The target was the RNA 2',3'-cyclic phosphodiesterase of Alicyclobacillus, and the binder was a miniprotein of 64 residues.

Target sequence: MTAVARLFIGVELDAAAKETLRRWQDRLRAWGVTARWTRAPLLHMTVLFLGEVPETDVDAVAAASTYMLAEEQAVVLTVDRLGMFWRNRILWAGTPPACAAEFARVHHRLAAGLRADLGLVIDDRPFQAHITLARDLHRPFPTDWLRHPGFPDAGFCMPVNALALFASERPAGQVVHRALVRLPFGRSAGRC

Starting binder: MESRFEPVEVSARIRGKDYVFDFVFLRGTSDREIERRIRRFFRRLRRRYKIRDLRLNLRIRRRQ

Structure prediction before any mutation:
């Protein structure tokens, strides 16, 4: 049995973005939403989930991903809505369709390159740009609450000039997402 | 807890453009094995993308 690492490529959120999302979580909680809330260190947006990769292949995953992104245009992340995957009981923060399409392009580029270069088995389910805010959501909630006057802010905009390769681990039984390396885009993002 | 992995930086010049690659190895991987795997990766990359102009500057540098 070969040892494996559980990997994904994703966006590290900056402190301001995380603070906005924390305020969203707090307000939803105060308004009666019951769920298991994502801790601030775990807030992120997955771009490509790789699953279990043999530990001896992680070197190549990092390097190939670097090459894939070196000619790519960086993306501006805009988060301006709430949603849920009700069947999965997941509450999430979401992006406008244009922003989702930009990240879908990056997702498809990485997936195609990693399959071709390394023969990785990568899930072919459609990409859905989202940031999980909570799991085990007890009841559906009105997603238009973001537009309510009492909601703390309308979201954020964050240039994404690099992705990161993450390893998902459970030291002492708690999930940790460790950024192993930074994966820069070849061209910087525009302004917000 | 500290990651089981560590990055290793490698520079390469591909078709006249400079790239910096961060490979990621298990801690404790020998320099010889690291070099072997890096060279193998660039041979595969060269073949996959039909690269004729690739110069590898292989100097193993661990970040820290």
């Amino acid at each position: 049995m070969t040892a494996v690492a559980r990997l994904f490529i994703g966006v590290e959120l900056d402190a301001a973005a995380k603070e906005t999302l924390r305020r969203w979580q707090d307000r939803l909680r105060a308004w009666g939403v019951t769920a298991r809330w994502t801790r601030a260190p775990l807030l992120h947006m997955t771009v490509l989930f790789l699953g279990e990769v043999p530990e001896t292949d992680v070197d190549a995953v990092a390097a190939a991903s670097t090459y894939m992104l070196a000619e790519e245009q960086a993306v501006v992340l805009t988060v301006d809505r709430l949603g849920m995957f009700w069947r999965n009981r997941i509450l999430w923060a979401g992006t406008p369709p244009a922003c989702a399409a930009e990240f879908a392009r990056v997702h498809h580029r990485l997936a195609a390159g990693l399959r071709a270069d390394l023969g990785l088995v990568i899930d072919d389910r459609p990409f859905q740009a989202h940031i999980t805010l909570a799991r085990d959501l007890h009841r559906p909630f009105p997603t238009d609450w973001l537009r309510h006057p009492g909601f703390p802010d309308a979201g954020f905009c964050m240039p994404v000039n690099a992705l990161a390769l993450f390893a998902s681990e459970r030291p002492a039984g708690q999930v940790v997402h460790r950024a192993l390396v930074r994966l820069p885009f070849g061209r910087s993002a525009g302004r917000c | 807890m500290e990651s089981r992995f560590e990055p290793v930086e490698v520079s390469a010049r591909i078709r006249g453009k400079d790239y910096v690659f961060d490979f990621v190895f298990l801690r404790g991987t020998s320099d010889r094995e690291i070099e072997r795997r890096i060279r193998r990766f660039f041979r595969r990359l060269r073949r996959r993308y039909k690269i004729r102009d690739l110069r590898l500057n292989l100097r193993i540098r661990r970040r820290q």

The site on the target comprised a helical stretch from Glu55 to Ala70, a neighboring strand from Arg178 to Pro184, and outlying residues including Ala5 and Asp117. The binder met it with two strands and a helix. All structures and changes in binding described here were computed, and none was checked by experiment. Each mutant was made from, and compared with, the best design up to that point, called the template.

## Phe5Arg

In simulations of the complex, the Phe5Arg mutant was predicted to bind far less favorably than the template. Phe5, on the binder's first strand, had rested against the target's Ala5, Glu55, Val58 and Leu180. Arginine instead lay beside the target's Arg178, and the binder adopted a different pose. Lost hydrophobic contact and repulsion between like charges probably both contributed.

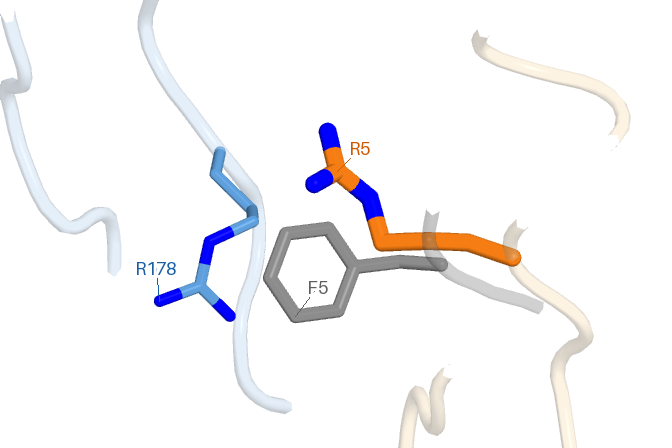
Phe5Arg near target Arg178, with the old binder laid onto the new pose, the old side chain gray, the new one orange and target residues blue. Throughout, dashed lines are the polar contacts of just the one model drawn; the text counts only contacts that most of the models share.

## Lys17Arg

Predicted affinity after Lys17Arg was essentially unchanged. On the binder's second strand, either residue formed a salt bridge with the target's Glu71, so the two positive groups appeared interchangeable.

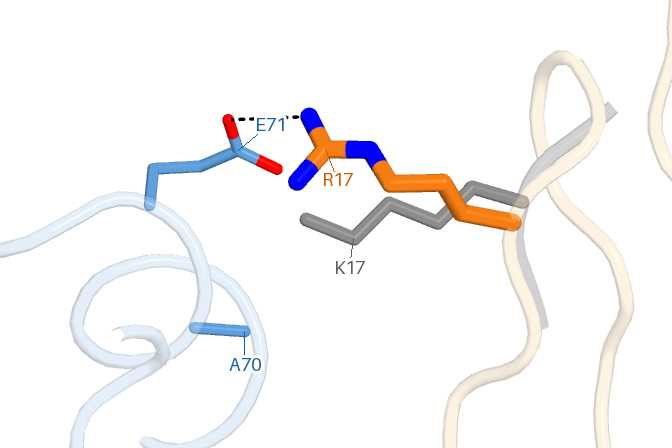
Lys17Arg with target Ala70 and Glu71.

## Met1Leu, Phe23His and Tyr49Phe

The computed effect of Met1Leu, Phe23His and Tyr49Phe together was severely detrimental. The backbone of the binder's terminal Met1 had hydrogen-bonded to the target's Arg178, and Phe23, on the second strand, had covered target Asp59 and Ala63. Tyr49, on the binder's helix, had touched target Tyr67 and hydrogen-bonded to Asp117. The mutant could not be placed reliably on the target, and no single edit could be blamed.

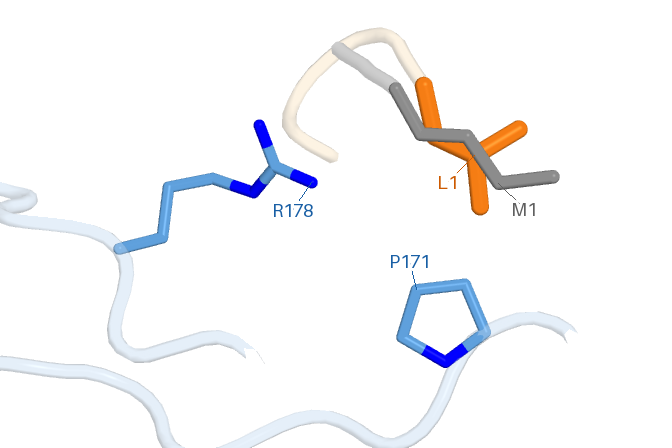
Met1Leu with target Pro171 and Arg178.

## Arg37Ala

Bearing Arg37Ala, the binder was predicted to bind less strongly. From the binder's helix, Arg37 had formed a salt bridge with the target's Asp59 and a hydrogen bond to the backbone of Thr56. Alanine made no lasting contact and the pose changed, suggesting that the long, charged side chain had helped to position the binder.

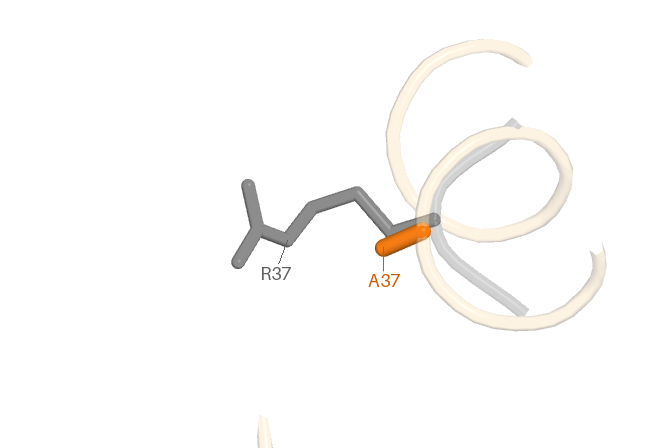
Arg37Ala, with the old binder laid onto the new pose and no target residue near enough to draw.

## Asp22Tyr

In simulations, the Asp22Tyr mutant was predicted to bind far more favorably, and it became the template. Asp22, on the binder's second strand, had touched only the target's Val181. Tyrosine contacted both Val181 and Pro184, while its backbone hydrogen-bonded to target Thr66 and the Ala63 backbone. Binder Ile14 lost contact with target Tyr67. Removing a negative charge from a largely nonpolar patch may have let the strand settle closer.

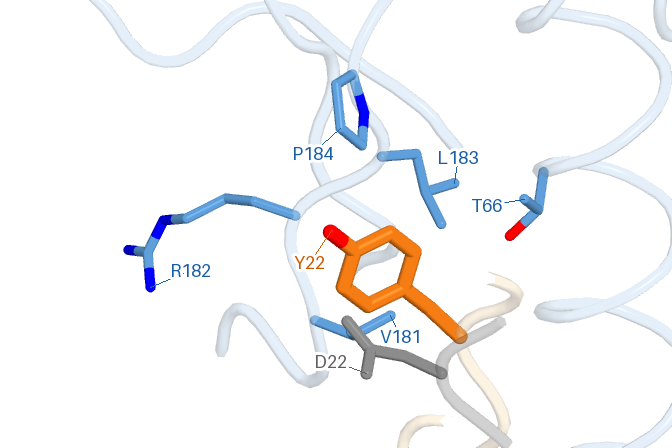
Asp22Tyr with target Thr66 and Val181 through Pro184.

## Phe5Trp

Modelled affinity improved after Phe5Trp, and the edit was carried forward. The binder's tryptophan kept the contacts with target Val58 and Leu180 and touched Glu55 in place of Ala5. Its larger ring probably covered this surface more fully, outweighing the loss of the binder's Met1 hydrogen bond and of its Arg48 contact with target Asp117.

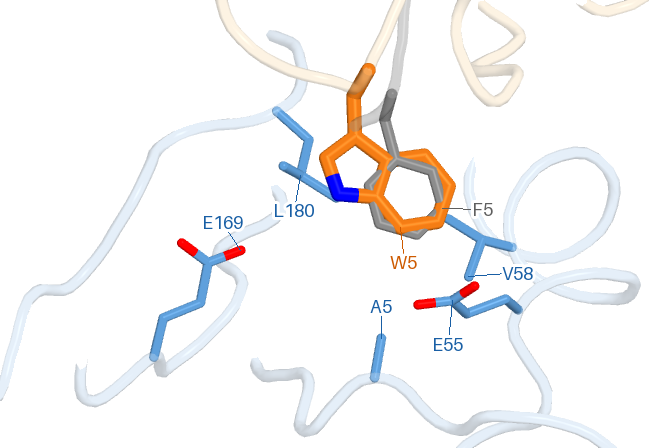
Phe5Trp with target Ala5, Glu55, Val58, Glu169 and Leu180.

## Phe21Asn, Phe25His and Arg48Thr

The predicted effect of combining Phe21Asn, Phe25His and Arg48Thr was strongly detrimental. On the binder's second strand, Phe21 had lain against target Ala63, Thr66 and Tyr67, and Phe25 against Asp59. Arg48, on the binder's helix, had made a salt bridge to target Asp117 and a hydrogen bond to the Ala116 backbone. No dependable pose emerged, and the three edits could not be judged separately.

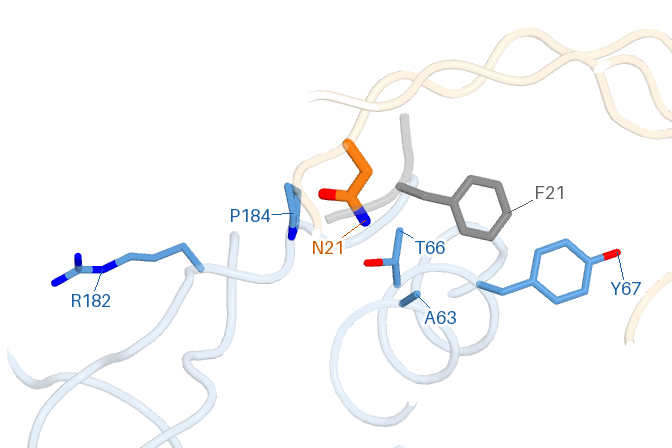
Phe21Asn, with the mutant laid onto the earlier pose, near target Ala63, Thr66, Tyr67, Arg182 and Pro184.

## Phe25Trp

With Phe25Trp, the binder was expected to bind less strongly. Tryptophan still lay against the target's Asp59, and binder Ile14 regained target Tyr67, but binder Val24 lost its backbone hydrogen bond to Asp59. The bulkier double ring may have fitted poorly here.

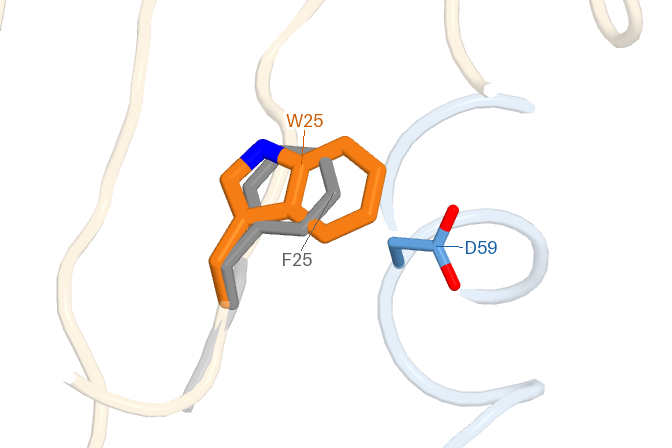
Phe25Trp with target Asp59.

## Phe25Tyr

The Phe25Tyr mutant was computed to bind about as favorably as the template. The binder's Val24 again lost its backbone hydrogen bond, but tyrosine both touched the target's Asp59 and hydrogen-bonded to it. That new bond may have supplied the compensation that tryptophan lacked. Phe25 was retained.

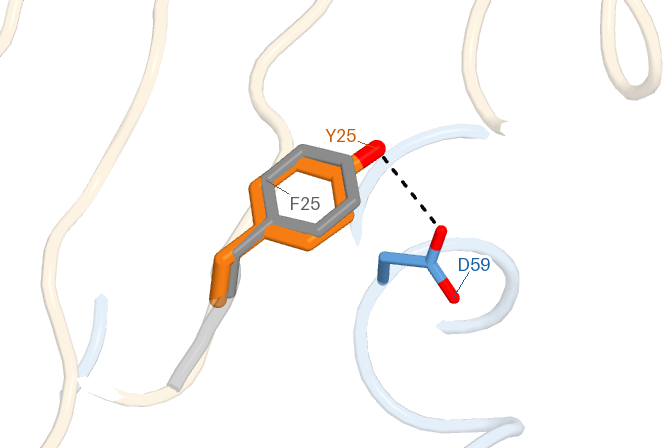
Phe25Tyr with target Asp59.

## Tyr19Ile

Computed affinity after Tyr19Ile stayed about the same. On the binder's second strand, isoleucine preserved the contacts with target Tyr67 and Ala70 but gave up the hydrogen bond to Glu71. Binder Ile14 and Arg48 gained contacts with target Tyr67 and Asp117, respectively. The hydrogen bond was apparently dispensable, or its loss was offset.

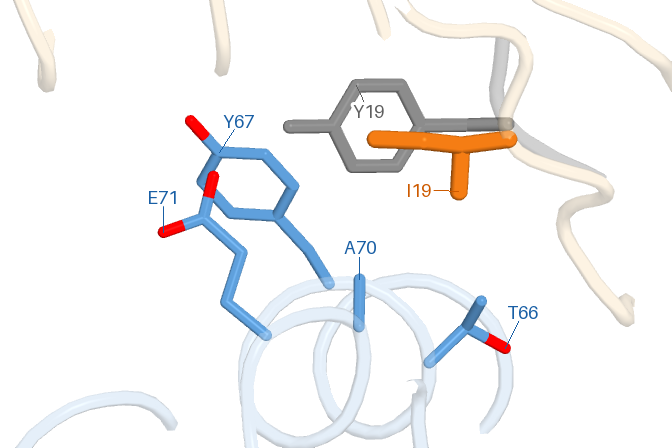
Tyr19Ile with target Thr66, Tyr67, Ala70 and Glu71.

## Tyr22Asn

The modelled effect of Tyr22Asn was neutral. Asparagine kept the backbone hydrogen bonds to target Ala63 and Thr66 and the Val181 contact, and exchanged the Pro184 contact for a hydrogen bond to the Arg182 backbone. Binder Phe21 lost touch with target Thr66. Because asparagine resembles an uncharged aspartate, the earlier gain at this position probably owed more to removing the charge than to adding a ring.

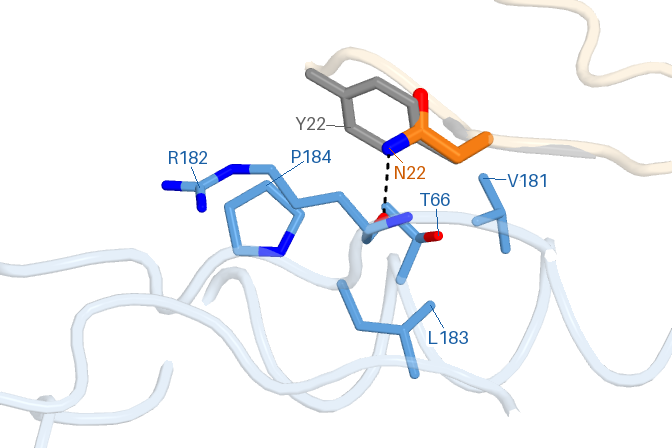
Tyr22Asn with target Thr66 and Val181 through Pro184.

## Phe41Met

Carrying Phe41Met, the binder was predicted to bind far less strongly. From the binder's helix, methionine touched the same target residues as phenylalanine, Ala60, Ala63 and Ala64, and contacts were even gained elsewhere. The contacts therefore did not explain the loss. A flat, rigid ring may have covered these small side chains better than a flexible chain could.

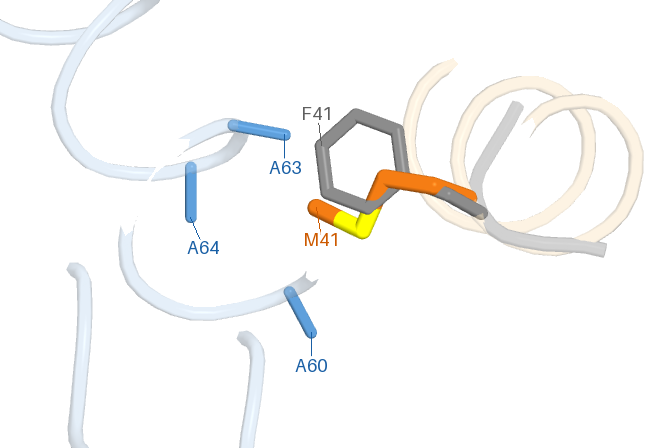
Phe41Met with target Ala60, Ala63 and Ala64.

## Pro7Ala, Val20Pro and Tyr49His

In simulations, the mutant combining Pro7Ala, Val20Pro and Tyr49His was predicted to bind more favorably, and it became the template. The edited positions kept their partners on the target: Ala7, on the first strand, touched Val181; Pro20, on the second, only grazed Thr66; and His49 touched Tyr67 and hydrogen-bonded to Asp117.

Elsewhere, binder Trp5, Arg37 and Ile51 gained contacts with target Ala5, Asp59 and Tyr67, respectively, while binder Tyr19 lost Tyr67 and Phe21 lost Ala63. A small resettling of the interface may have helped, but no one edit could be credited.

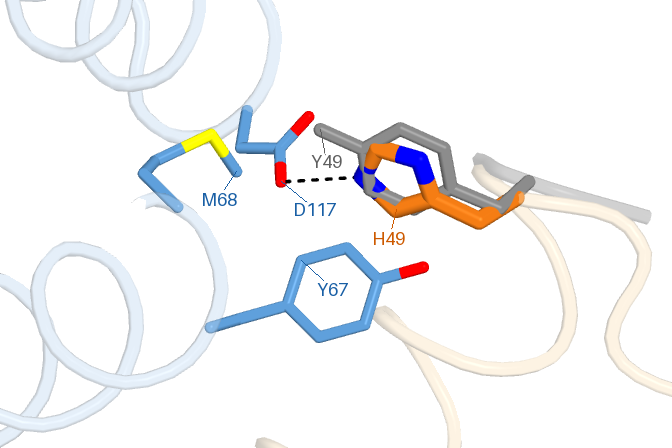
Tyr49His with target Tyr67, Met68 and Asp117.

## Ala7Ser

Predicted affinity was much the same after Ala7Ser. Both small side chains touched the target's Val181, and the added hydroxyl found no hydrogen-bond partner on the target.

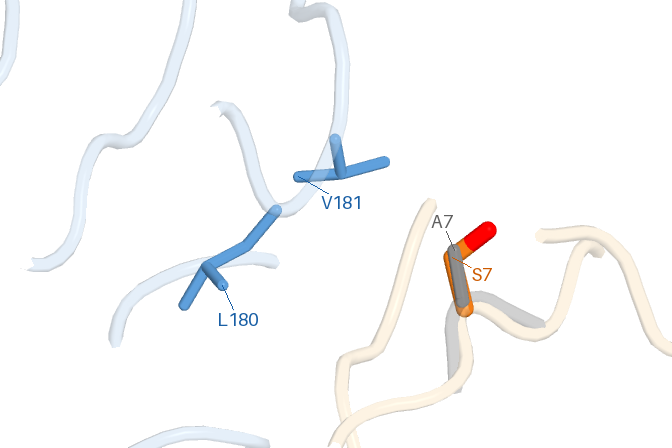
Ala7Ser with target Leu180 and Val181.

## Arg63Gln

The computed effect of Arg63Gln was neutral. Arginine, near the binder's C-terminus, had made no persistent contact, and glutamine only brushed the target's Val181. The position seemed too peripheral to matter.

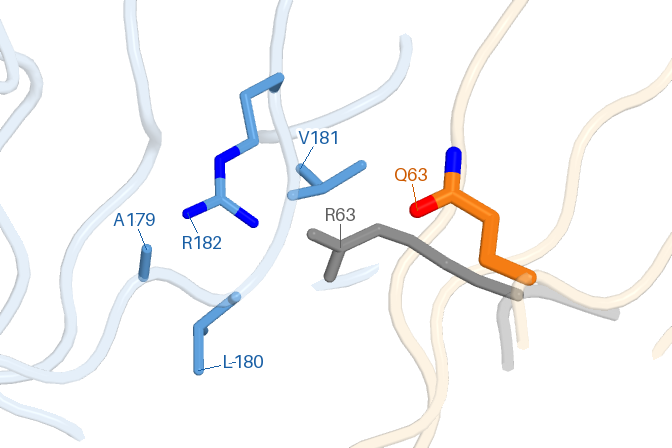
Arg63Gln with target Ala179 through Arg182.

## Tyr22Phe

Bearing Tyr22Phe, the binder was expected to bind with similar strength. Phenylalanine reproduced the backbone hydrogen bonds and the contacts with target Val181 and Pro184, implying that the tyrosine hydroxyl contributed little.

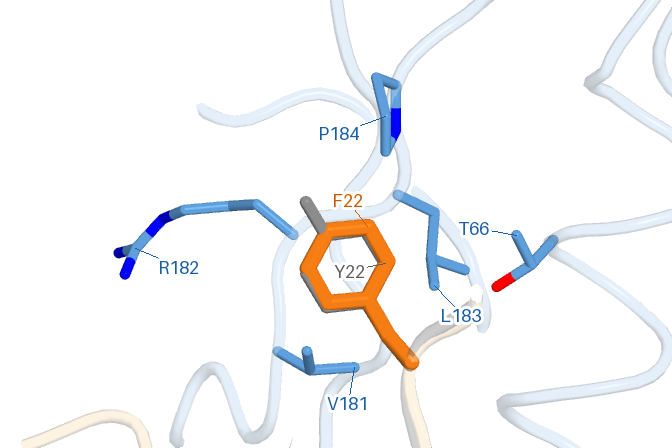
Tyr22Phe with target Thr66 and Val181 through Pro184.

## Pro20Gln, Val24Lys and Arg48Ser

The mutant with Pro20Gln, Val24Lys and Arg48Ser was computed to bind far less favorably than the template. Gln20, like proline, scarcely reached the target's Thr66. Ser48 replaced arginine's contacts with target Ala116 and Asp117 by a hydrogen bond to Asp117.

Val24, on the binder's second strand, had nestled among target Val58, Ala62, Leu180 and Val181. Lysine lost Val58 and Ala62, although it hydrogen-bonded to the Leu180 backbone, and several neighboring contacts shifted. A charge in this hydrophobic pocket was a plausible cause, but that edit was not tried alone.

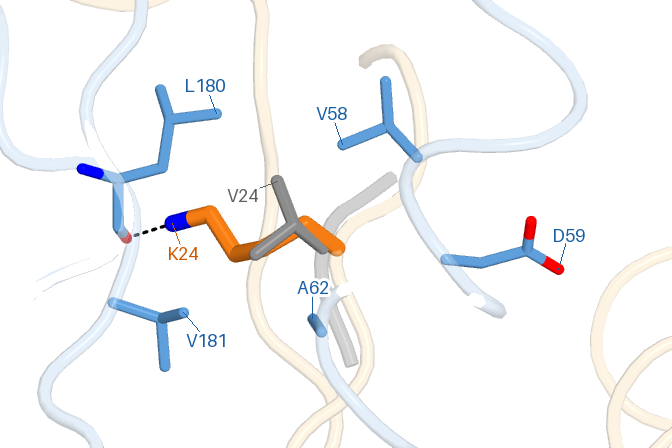
Val24Lys with target Val58, Asp59, Ala62, Leu180 and Val181.

## Phe21Gln

Modelled affinity after Phe21Gln was greatly reduced. Glutamine kept the contact with the target's Thr66 but lost Tyr67. The binder's Tyr22 also lost its hydrogen bond to target Thr66, and Val24 its contact with Ala62, although Ile14 regained Tyr67. The phenyl ring had probably braced the second strand against the target's helix in a way that a polar side chain could not.

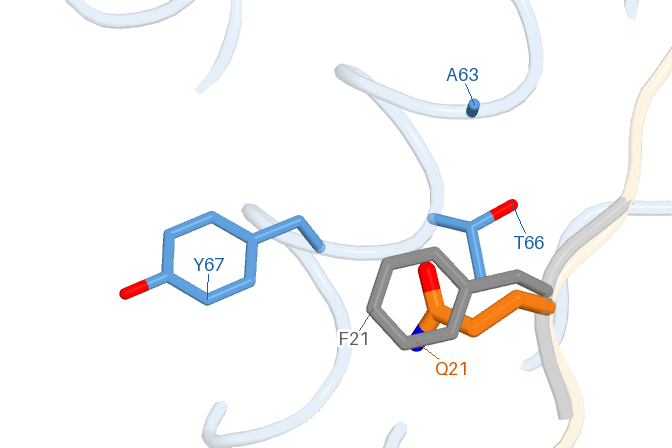
Phe21Gln with target Ala63, Thr66 and Tyr67.

## What the predictions favored

The best design carried Phe5Trp, Pro7Ala, Val20Pro, Asp22Tyr and Tyr49His. Its interface was modelled with confidence, and it was predicted to bind far better than the starting binder.

Final binder: MESRWEAVEVSARIRGKDYPFYFVFLRGTSDREIERRIRRFFRRLRRRHKIRDLRLNLRIRRRQ

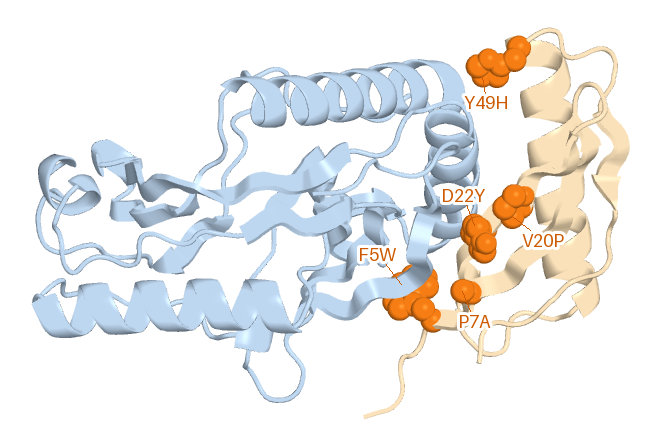
The final complex, with the target pale blue, the binder pale orange and side chains that differ from the start as orange spheres.

The predictions favored aromatic residues at three binder positions: tryptophan at 5, over target Val58 and Leu180; phenylalanine at 21, against Tyr67; and phenylalanine at 41, over the target's alanine patch. Position 22 did best uncharged, with its backbone hydrogen-bonded to the target, and accepted tyrosine, phenylalanine or asparagine. Arginine was favored at 37, opposite target Asp59, and phenylalanine or tyrosine at 25. A hydrophobic residue seemed advisable at 24, although that evidence came from a combined mutant. Binder positions 7, 17, 19 and 63 tolerated the alternatives tried.

The predictions argued against a positive charge at binder position 5, a negative charge at 22, a polar residue at 21, tryptophan at 25, a short side chain at 37 and methionine in place of the ring at 41.